Researcher: The target is a PapB/FocB family fimbrial expression transcriptional regulator from Shewanella.

Target sequence: MKTLVQGCESAQQIEILLKLTGISSDNIKNALRAYLVEGFPASRCYARYEVTQQHFSRALINLNHKAELLIQLVKLKEQHSEQMDAKVKAAFDAYMSHPFFKEGKEKS

Starting nanobody, numbered sequentially along its chain: QVQLVESGGGLVQAGGSLRLSCAASGFTFRIYKMAWYRQAPGKEREWVAAINVIDGDLKYADSVKGRFTISRDNAKNTVYLQMNSLKPEDTAVYYCYVFSYEEYWGQGTQVTVSA

Predicted starting complex, target first:
Amino acid sequence: MKTLVQGCESAQQIEILLKLTGISSDNIKNALRAYLVEGFPASRCYARYEVTQQHFSRALINLNHKAELLIQLVKLKEQHSEQMDAKVKAAFDAYMSHPFFKEGKEKS
Amino acid sequence: QVQLVESGGGLVQAGGSLRLSCAASGFTFRIYKMAWYRQAPGKEREWVAAINVIDGDLKYADSVKGRFTISRDNAKNTVYLQMNSLKPEDTAVYYCYVFSYEEYWGQGTQVTVSA
């Protein structure tokens, strides 16, 4: 699944993803930064940093896979948070409907 | 159901302009990224322009910089690509891409630029 978009990624996010991949080559990392953060054409990125197209492509696939997994984790956490918010609202609504709280508007 | 509906393609002479639209509907989760890609016959799909929806950053491929403008209408949940000073090499099927935890692609709209 295409998760990373050329020129559309934040530098801070890319640094985290690079750590997750374990990529050690500074040339590969710089090529990926130039492509994903700055938006330079791929051919310029791998030529400028003296990496092969094959190594660049494999590194990009690896980085995108880590991004995909991270996004799925974020989605699961967001779904859990929404379920908890719904439970909290339902509990609050039930509490506010308790006869004790309604007594002030009705005959007491 | 998520839907991406592209429009605005067509035939235009070199130097002309077109405005592509992509209306996005049915998204349950926040949209994070919106982009345009294009694919000419016999070539790989290539990135054209993108919006990072979270920070508003806009980026363009070198081949279109200064000629194309990507924009978004939050109220209509629509992304646009204004294409000016069109060249024959801009001829391609243009695809809308939206990312909201998953990738979503439009069906594509044909742009043909005659010499």

Modeller: Every structure and binding effect here is computed rather than measured.

Researcher: What does mutating the binder's aspartate 55 to asparagine do?

Modeller: It is predicted to diminish binding sharply. Asp55, in CDR2, has no steady contact with the target, yet the mutant cannot be placed reliably. The contacts do not explain the loss.

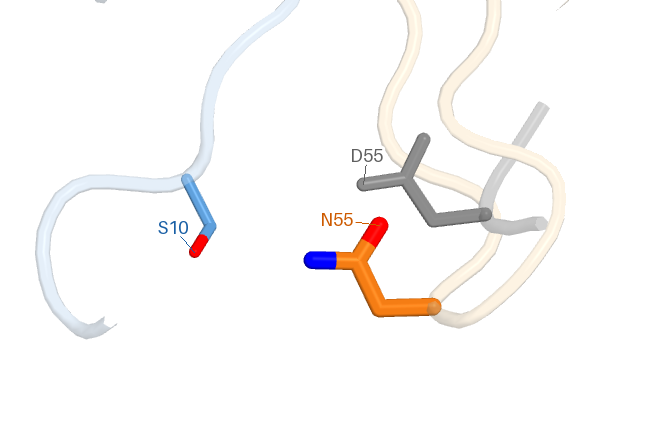
Aspartate 55 to asparagine, with the old side chain gray, the new one orange and target Ser10 blue. These views use one predicted model apiece and draw its polar contacts as dashes; some don't hold up in repeat predictions, and the text doesn't count them.

Researcher: And phenylalanine 29 to asparagine, in CDR1?

Modeller: That is predicted to diminish binding. Phe29 rests against target Lys75 and Gln79, and the mutant's position is uncertain. In this design, the ring may help steady the loop against that helix.

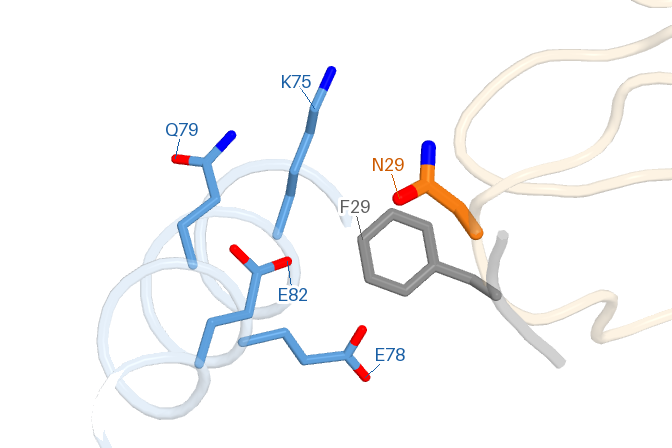
Phenylalanine 29 to asparagine, with target Lys75, Glu78 and Gln79.

Researcher: What about phenylalanine 99 to leucine, in CDR3?

Modeller: Predicted binding diminishes greatly. Phe99 lies against target Thr3 and Ile71, while the mutant has no dependable pose. Leucine is also hydrophobic, so the ring's size and flat shape probably matter.

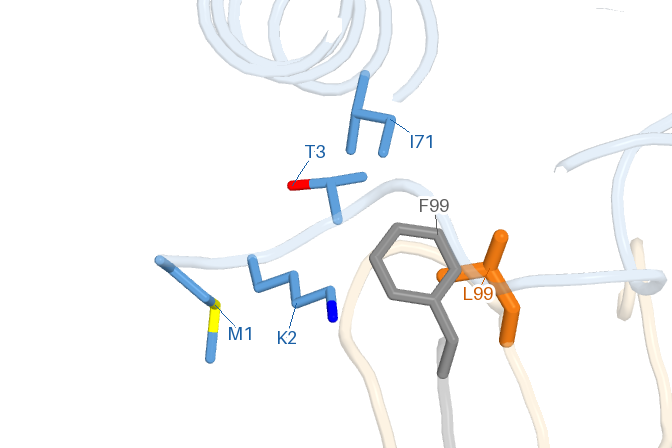
Phenylalanine 99 to leucine, with target Thr3 and Ile71.

Researcher: Nearby, tyrosine 101 to threonine?

Modeller: This mutation is predicted to diminish binding. Tyr101 covers target Ile71 and Lys75, hydrogen-bonds to Glu78 and makes a backbone hydrogen bond with Gln72. The new contacts are uncertain, but threonine seems too short to span that surface.

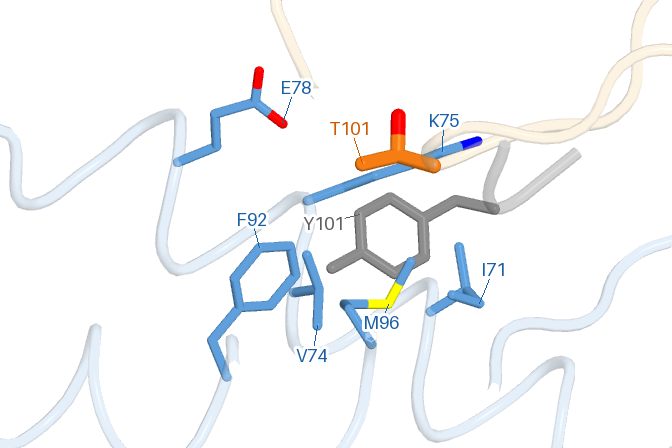
Tyrosine 101 to threonine, with target Ile71, Lys75 and Glu78.

Researcher: How does aspartate 57 to glutamate fare, in CDR2?

Modeller: It is predicted to diminish binding severely, despite keeping the charge. Asp57 has no lasting target partner and the mutant docks unreliably, leaving the cause unclear.

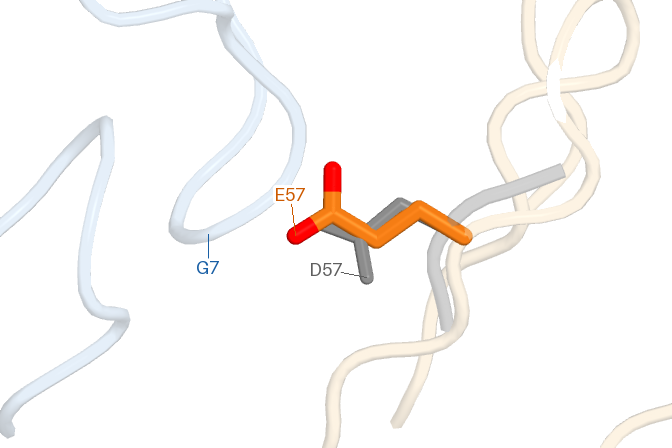
Aspartate 57 to glutamate, laid onto the earlier pose, with target Gly7.

Researcher: Tyrosine 32 to leucine, in CDR1?

Modeller: Predicted binding is essentially unchanged, so Tyr32 stays. Tyrosine grazes target Glu78, whereas leucine grazes Ile71. Binder Phe29 and Asn52 gain packing against target Glu78 and Cys8 respectively, without evident benefit.

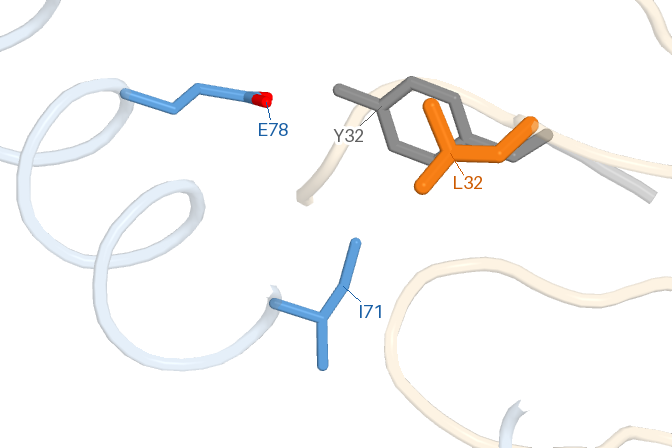
Tyrosine 32 to leucine, with target Ile71 and Glu78.

Researcher: What happens with tyrosine 101 to proline?

Modeller: Binding is predicted to diminish steeply, and no trustworthy pose emerges. Proline removes the ring that covered target Ile71 and Lys75. It also constrains the backbone and lacks an amide hydrogen, which could disrupt the bond to Gln72.

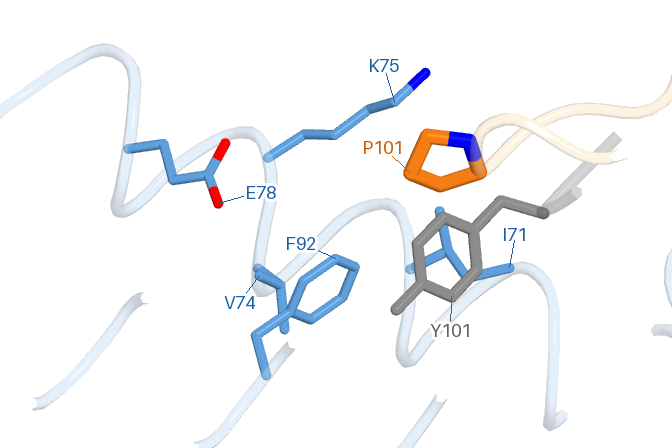
Tyrosine 101 to proline, with target Ile71, Val74 and Lys75.

Researcher: And leucine 58 to isoleucine, in CDR2?

Modeller: That is predicted to boost binding, and the mutant becomes the working design. Neither side chain consistently touches the target, so contacts give no explanation. Branching closer to the backbone might favor a useful local conformation.

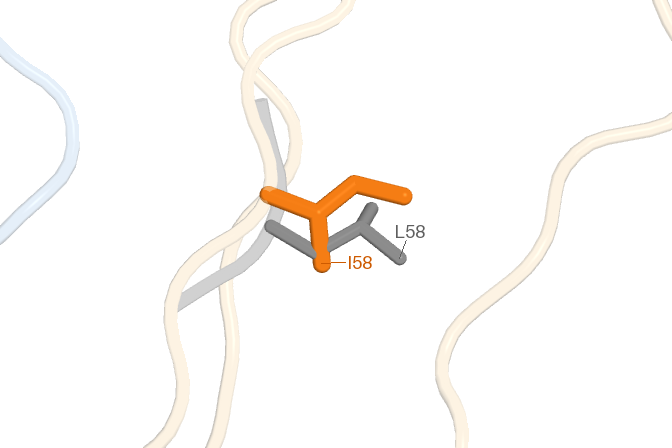
Leucine 58 to isoleucine, with no target residue near enough to draw.

Researcher: What about lysine 33 to histidine with glutamate 102 to aspartate?

Modeller: Together they are predicted to diminish binding greatly. Lys33, in CDR1, forms a salt bridge with target Glu9, hydrogen-bonds to Thr3's backbone and lies along Val5 and Cys8. Binder Glu102 meets target Met1. The mutant's contacts are uncertain. Shorter, mostly neutral histidine probably replaces lysine poorly, but either mutation could be responsible.

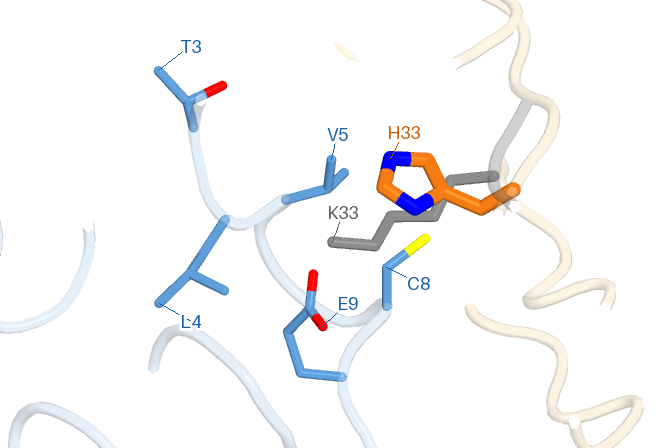
Lysine 33 to histidine, with target Thr3, Val5, Cys8 and Glu9.

Researcher: Lysine 33 to asparagine with phenylalanine 99 to proline?

Modeller: This pair is predicted to diminish binding sharply, with no credible placement. It removes both the charge facing target Glu9 and the ring against Thr3 and Ile71, and their effects cannot be separated.

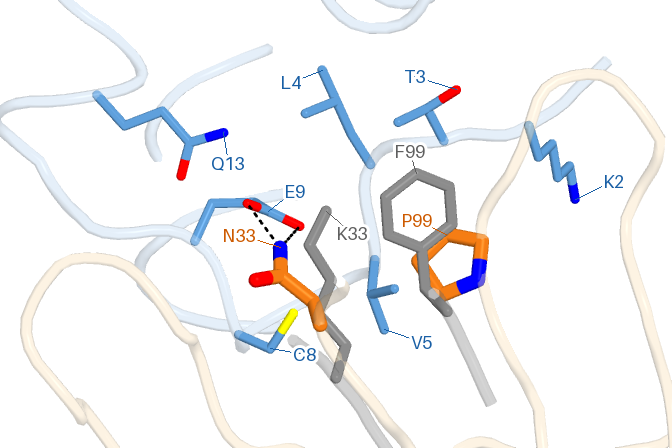
Lysine 33 to asparagine and phenylalanine 99 to proline, with target Thr3, Val5 and Glu9.

Researcher: With Ile58 present, what does tyrosine 32 to leucine do?

Modeller: Now it is predicted to boost binding, and it joins the working design. Tyrosine brushes target Ile71 and Glu78, while leucine brushes only Ile71. Binder Tyr101 regains its backbone hydrogen bond with target Gln72, so the benefit may come indirectly, through how CDR3 settles.

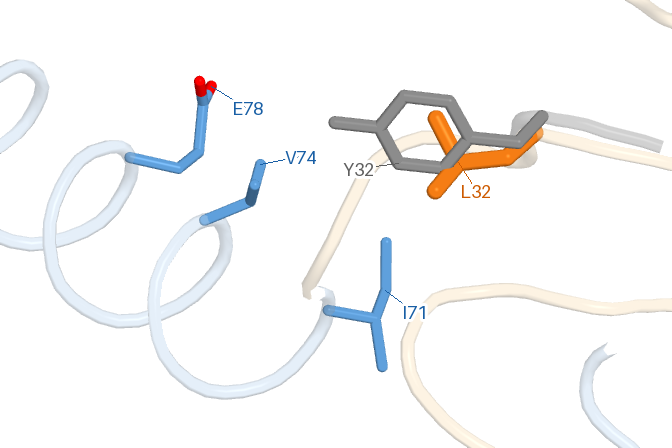
Tyrosine 32 to leucine, with target Ile71, Val74 and Glu78.

Researcher: Isoleucine 51 to tryptophan, in CDR2?

Modeller: Predicted binding holds level, and Ile51 remains. Both residues only skim target Cys8, so the extra bulk apparently finds nothing more to grip.

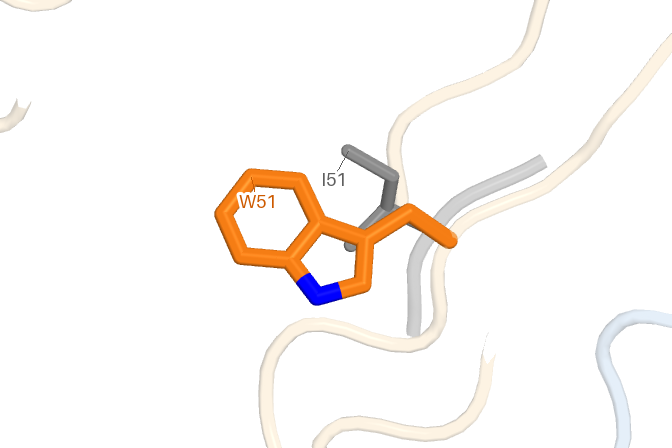
Isoleucine 51 to tryptophan, with no target residue near enough to draw.

Researcher: How about lysine 59 to serine with tyrosine 101 to phenylalanine?

Modeller: The combination is predicted to boost binding, and both are kept. In CDR2, residue 59 stays against target Gly7 and switches its hydrogen bond from Val37's backbone to Gly7's. Phe101 preserves the packing against target Ile71, Val74 and Lys75 and the backbone bond with Gln72. Tyr101 already lacks its bond to target Glu78 by this stage, so its hydroxyl looks dispensable. This mutant alone cannot assign the credit.

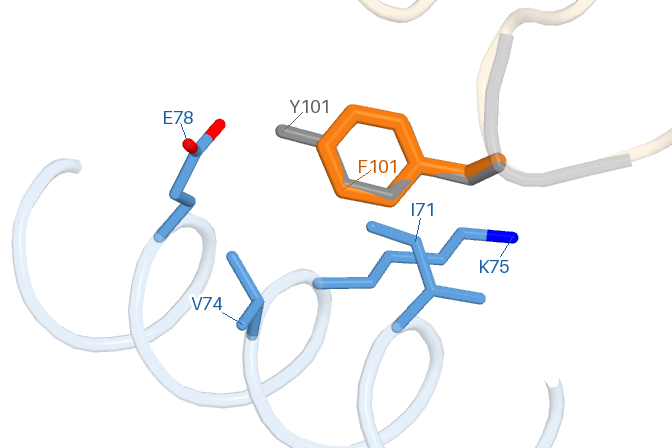
Tyrosine 101 to phenylalanine, with target Ile71, Val74, Lys75 and Glu78.

Researcher: And isoleucine 54 to glutamate with aspartate 55 to asparagine?

Modeller: They are predicted to boost binding, and both enter the working design. Glu54 lightly touches target Gln13, where isoleucine had no stable contact, and Asn55 loses aspartate's faint touch on target Ser10. Such marginal contacts explain little. Asn55 alone was unfavorable earlier, so perhaps Glu54 replaces a useful negative charge, though other positions have changed too.

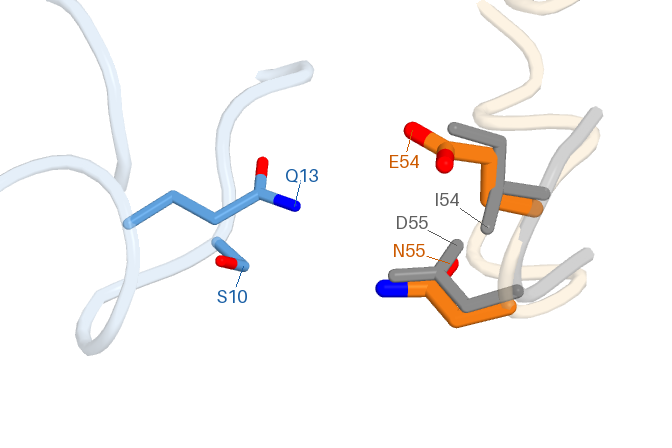
Isoleucine 54 to glutamate and aspartate 55 to asparagine, with target Ser10 and Gln13.

Researcher: What does phenylalanine 29 to asparagine do in this background?

Modeller: It leaves predicted binding about the same and is not adopted. Packing against target Lys75 and Gln79 shrinks to a glancing contact with Lys75. Unlike the starting design, this one may have enough support elsewhere to spare the ring.

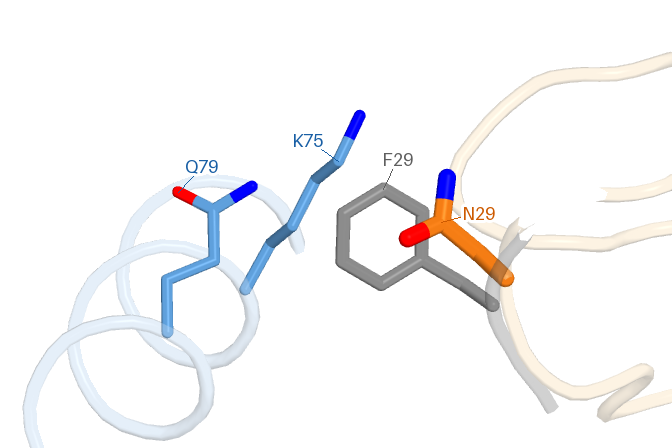
Phenylalanine 29 to asparagine, with target Lys75 and Gln79.

Researcher: Leucine 32 to valine with lysine 33 to tyrosine?

Modeller: These are predicted to diminish binding, and the nanobody sits differently. Residue 32 moves from target Ile71 to Asn64. Tyr33 meets target Val5, Tyr35 and Leu60 and hydrogen-bonds to Asn64, but lysine's links to Glu9 and Thr3 are gone. The new contacts apparently fail to compensate, although neither mutation is isolated.

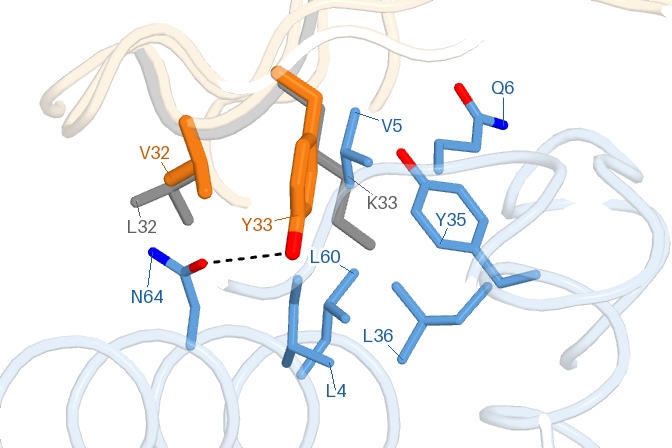
Leucine 32 to valine and lysine 33 to tyrosine, with the old binder laid onto the new pose beside target Val5, Tyr35, Leu60 and Asn64.

Researcher: And reverting serine 59 to lysine?

Modeller: No appreciable change in binding is predicted, so Ser59 stays. Lysine rests on target Gly7 and moves the hydrogen bond from Gly7's backbone back to Val37's. This hints that Phe101 supplied the earlier paired gain, though the background now differs.

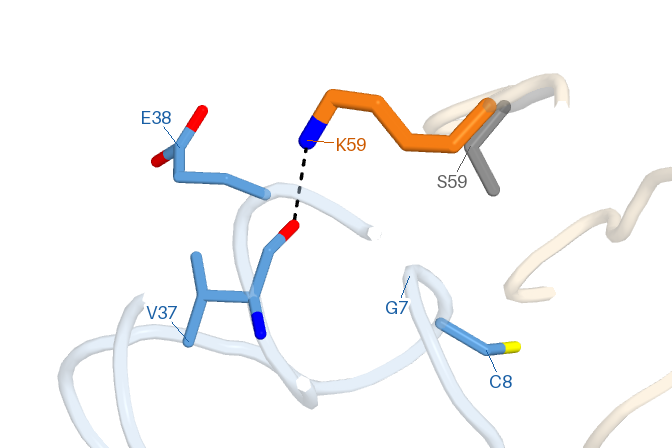
Serine 59 to lysine, with target Gly7 and Val37.

Researcher: Which design is best overall?

Modeller: The working design carrying Leu32, Glu54, Asn55, Ile58, Ser59 and Phe101. Together, these mutations are predicted to boost binding greatly over the start, with a confidently modelled interface.

Final sequence: QVQLVESGGGLVQAGGSLRLSCAASGFTFRILKMAWYRQAPGKEREWVAAINVENGDISYADSVKGRFTISRDNAKNTVYLQMNSLKPEDTAVYYCYVFSFEEYWGQGTQVTVSA

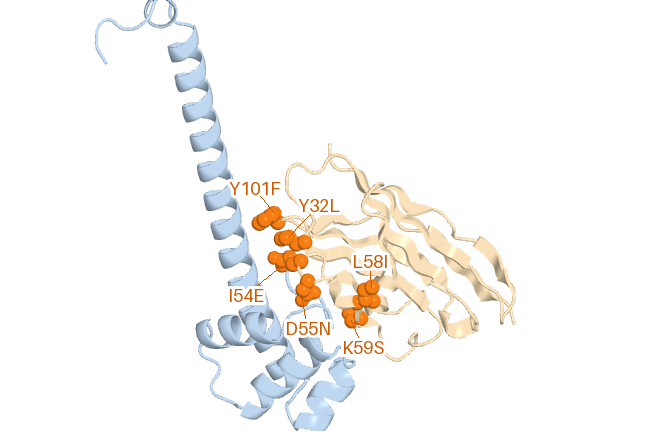
The final complex, with the target pale blue, the binder pale orange and mutated side chains as orange spheres.

Researcher: What does this target want from a binder?

Modeller: The predictions favor gripping both its N-terminal loop and the helix around Ile71. At the loop, they favor a long, positive side chain at binder position 33, where lysine reaches target Glu9. The binder's aromatic Tyr37, Trp47, Tyr97 and Trp105 line that loop, Asn52 and Glu103 hydrogen-bond to its backbone, and Asp62 pairs with target Arg44, although none of these is tested by mutation.

At the helix, they favor aromatic rings at binder positions 99 and 101, with no hydroxyl needed at 101. Leu32 adds hydrophobic packing, while binder Arg30 and Glu102 form salt bridges with target Glu78 and Lys75 respectively.

In CDR2, they favor Ile58, Asp57 and the Glu54–Asn55 pair for reasons the contacts leave unclear, and accept serine or lysine at 59. They argue against smaller side chains or proline at 99 and 101, and against replacing Lys33, though that evidence comes only from paired mutations. At positions 29, 32 and 55, a mutation's predicted effect depends on the rest of the binder.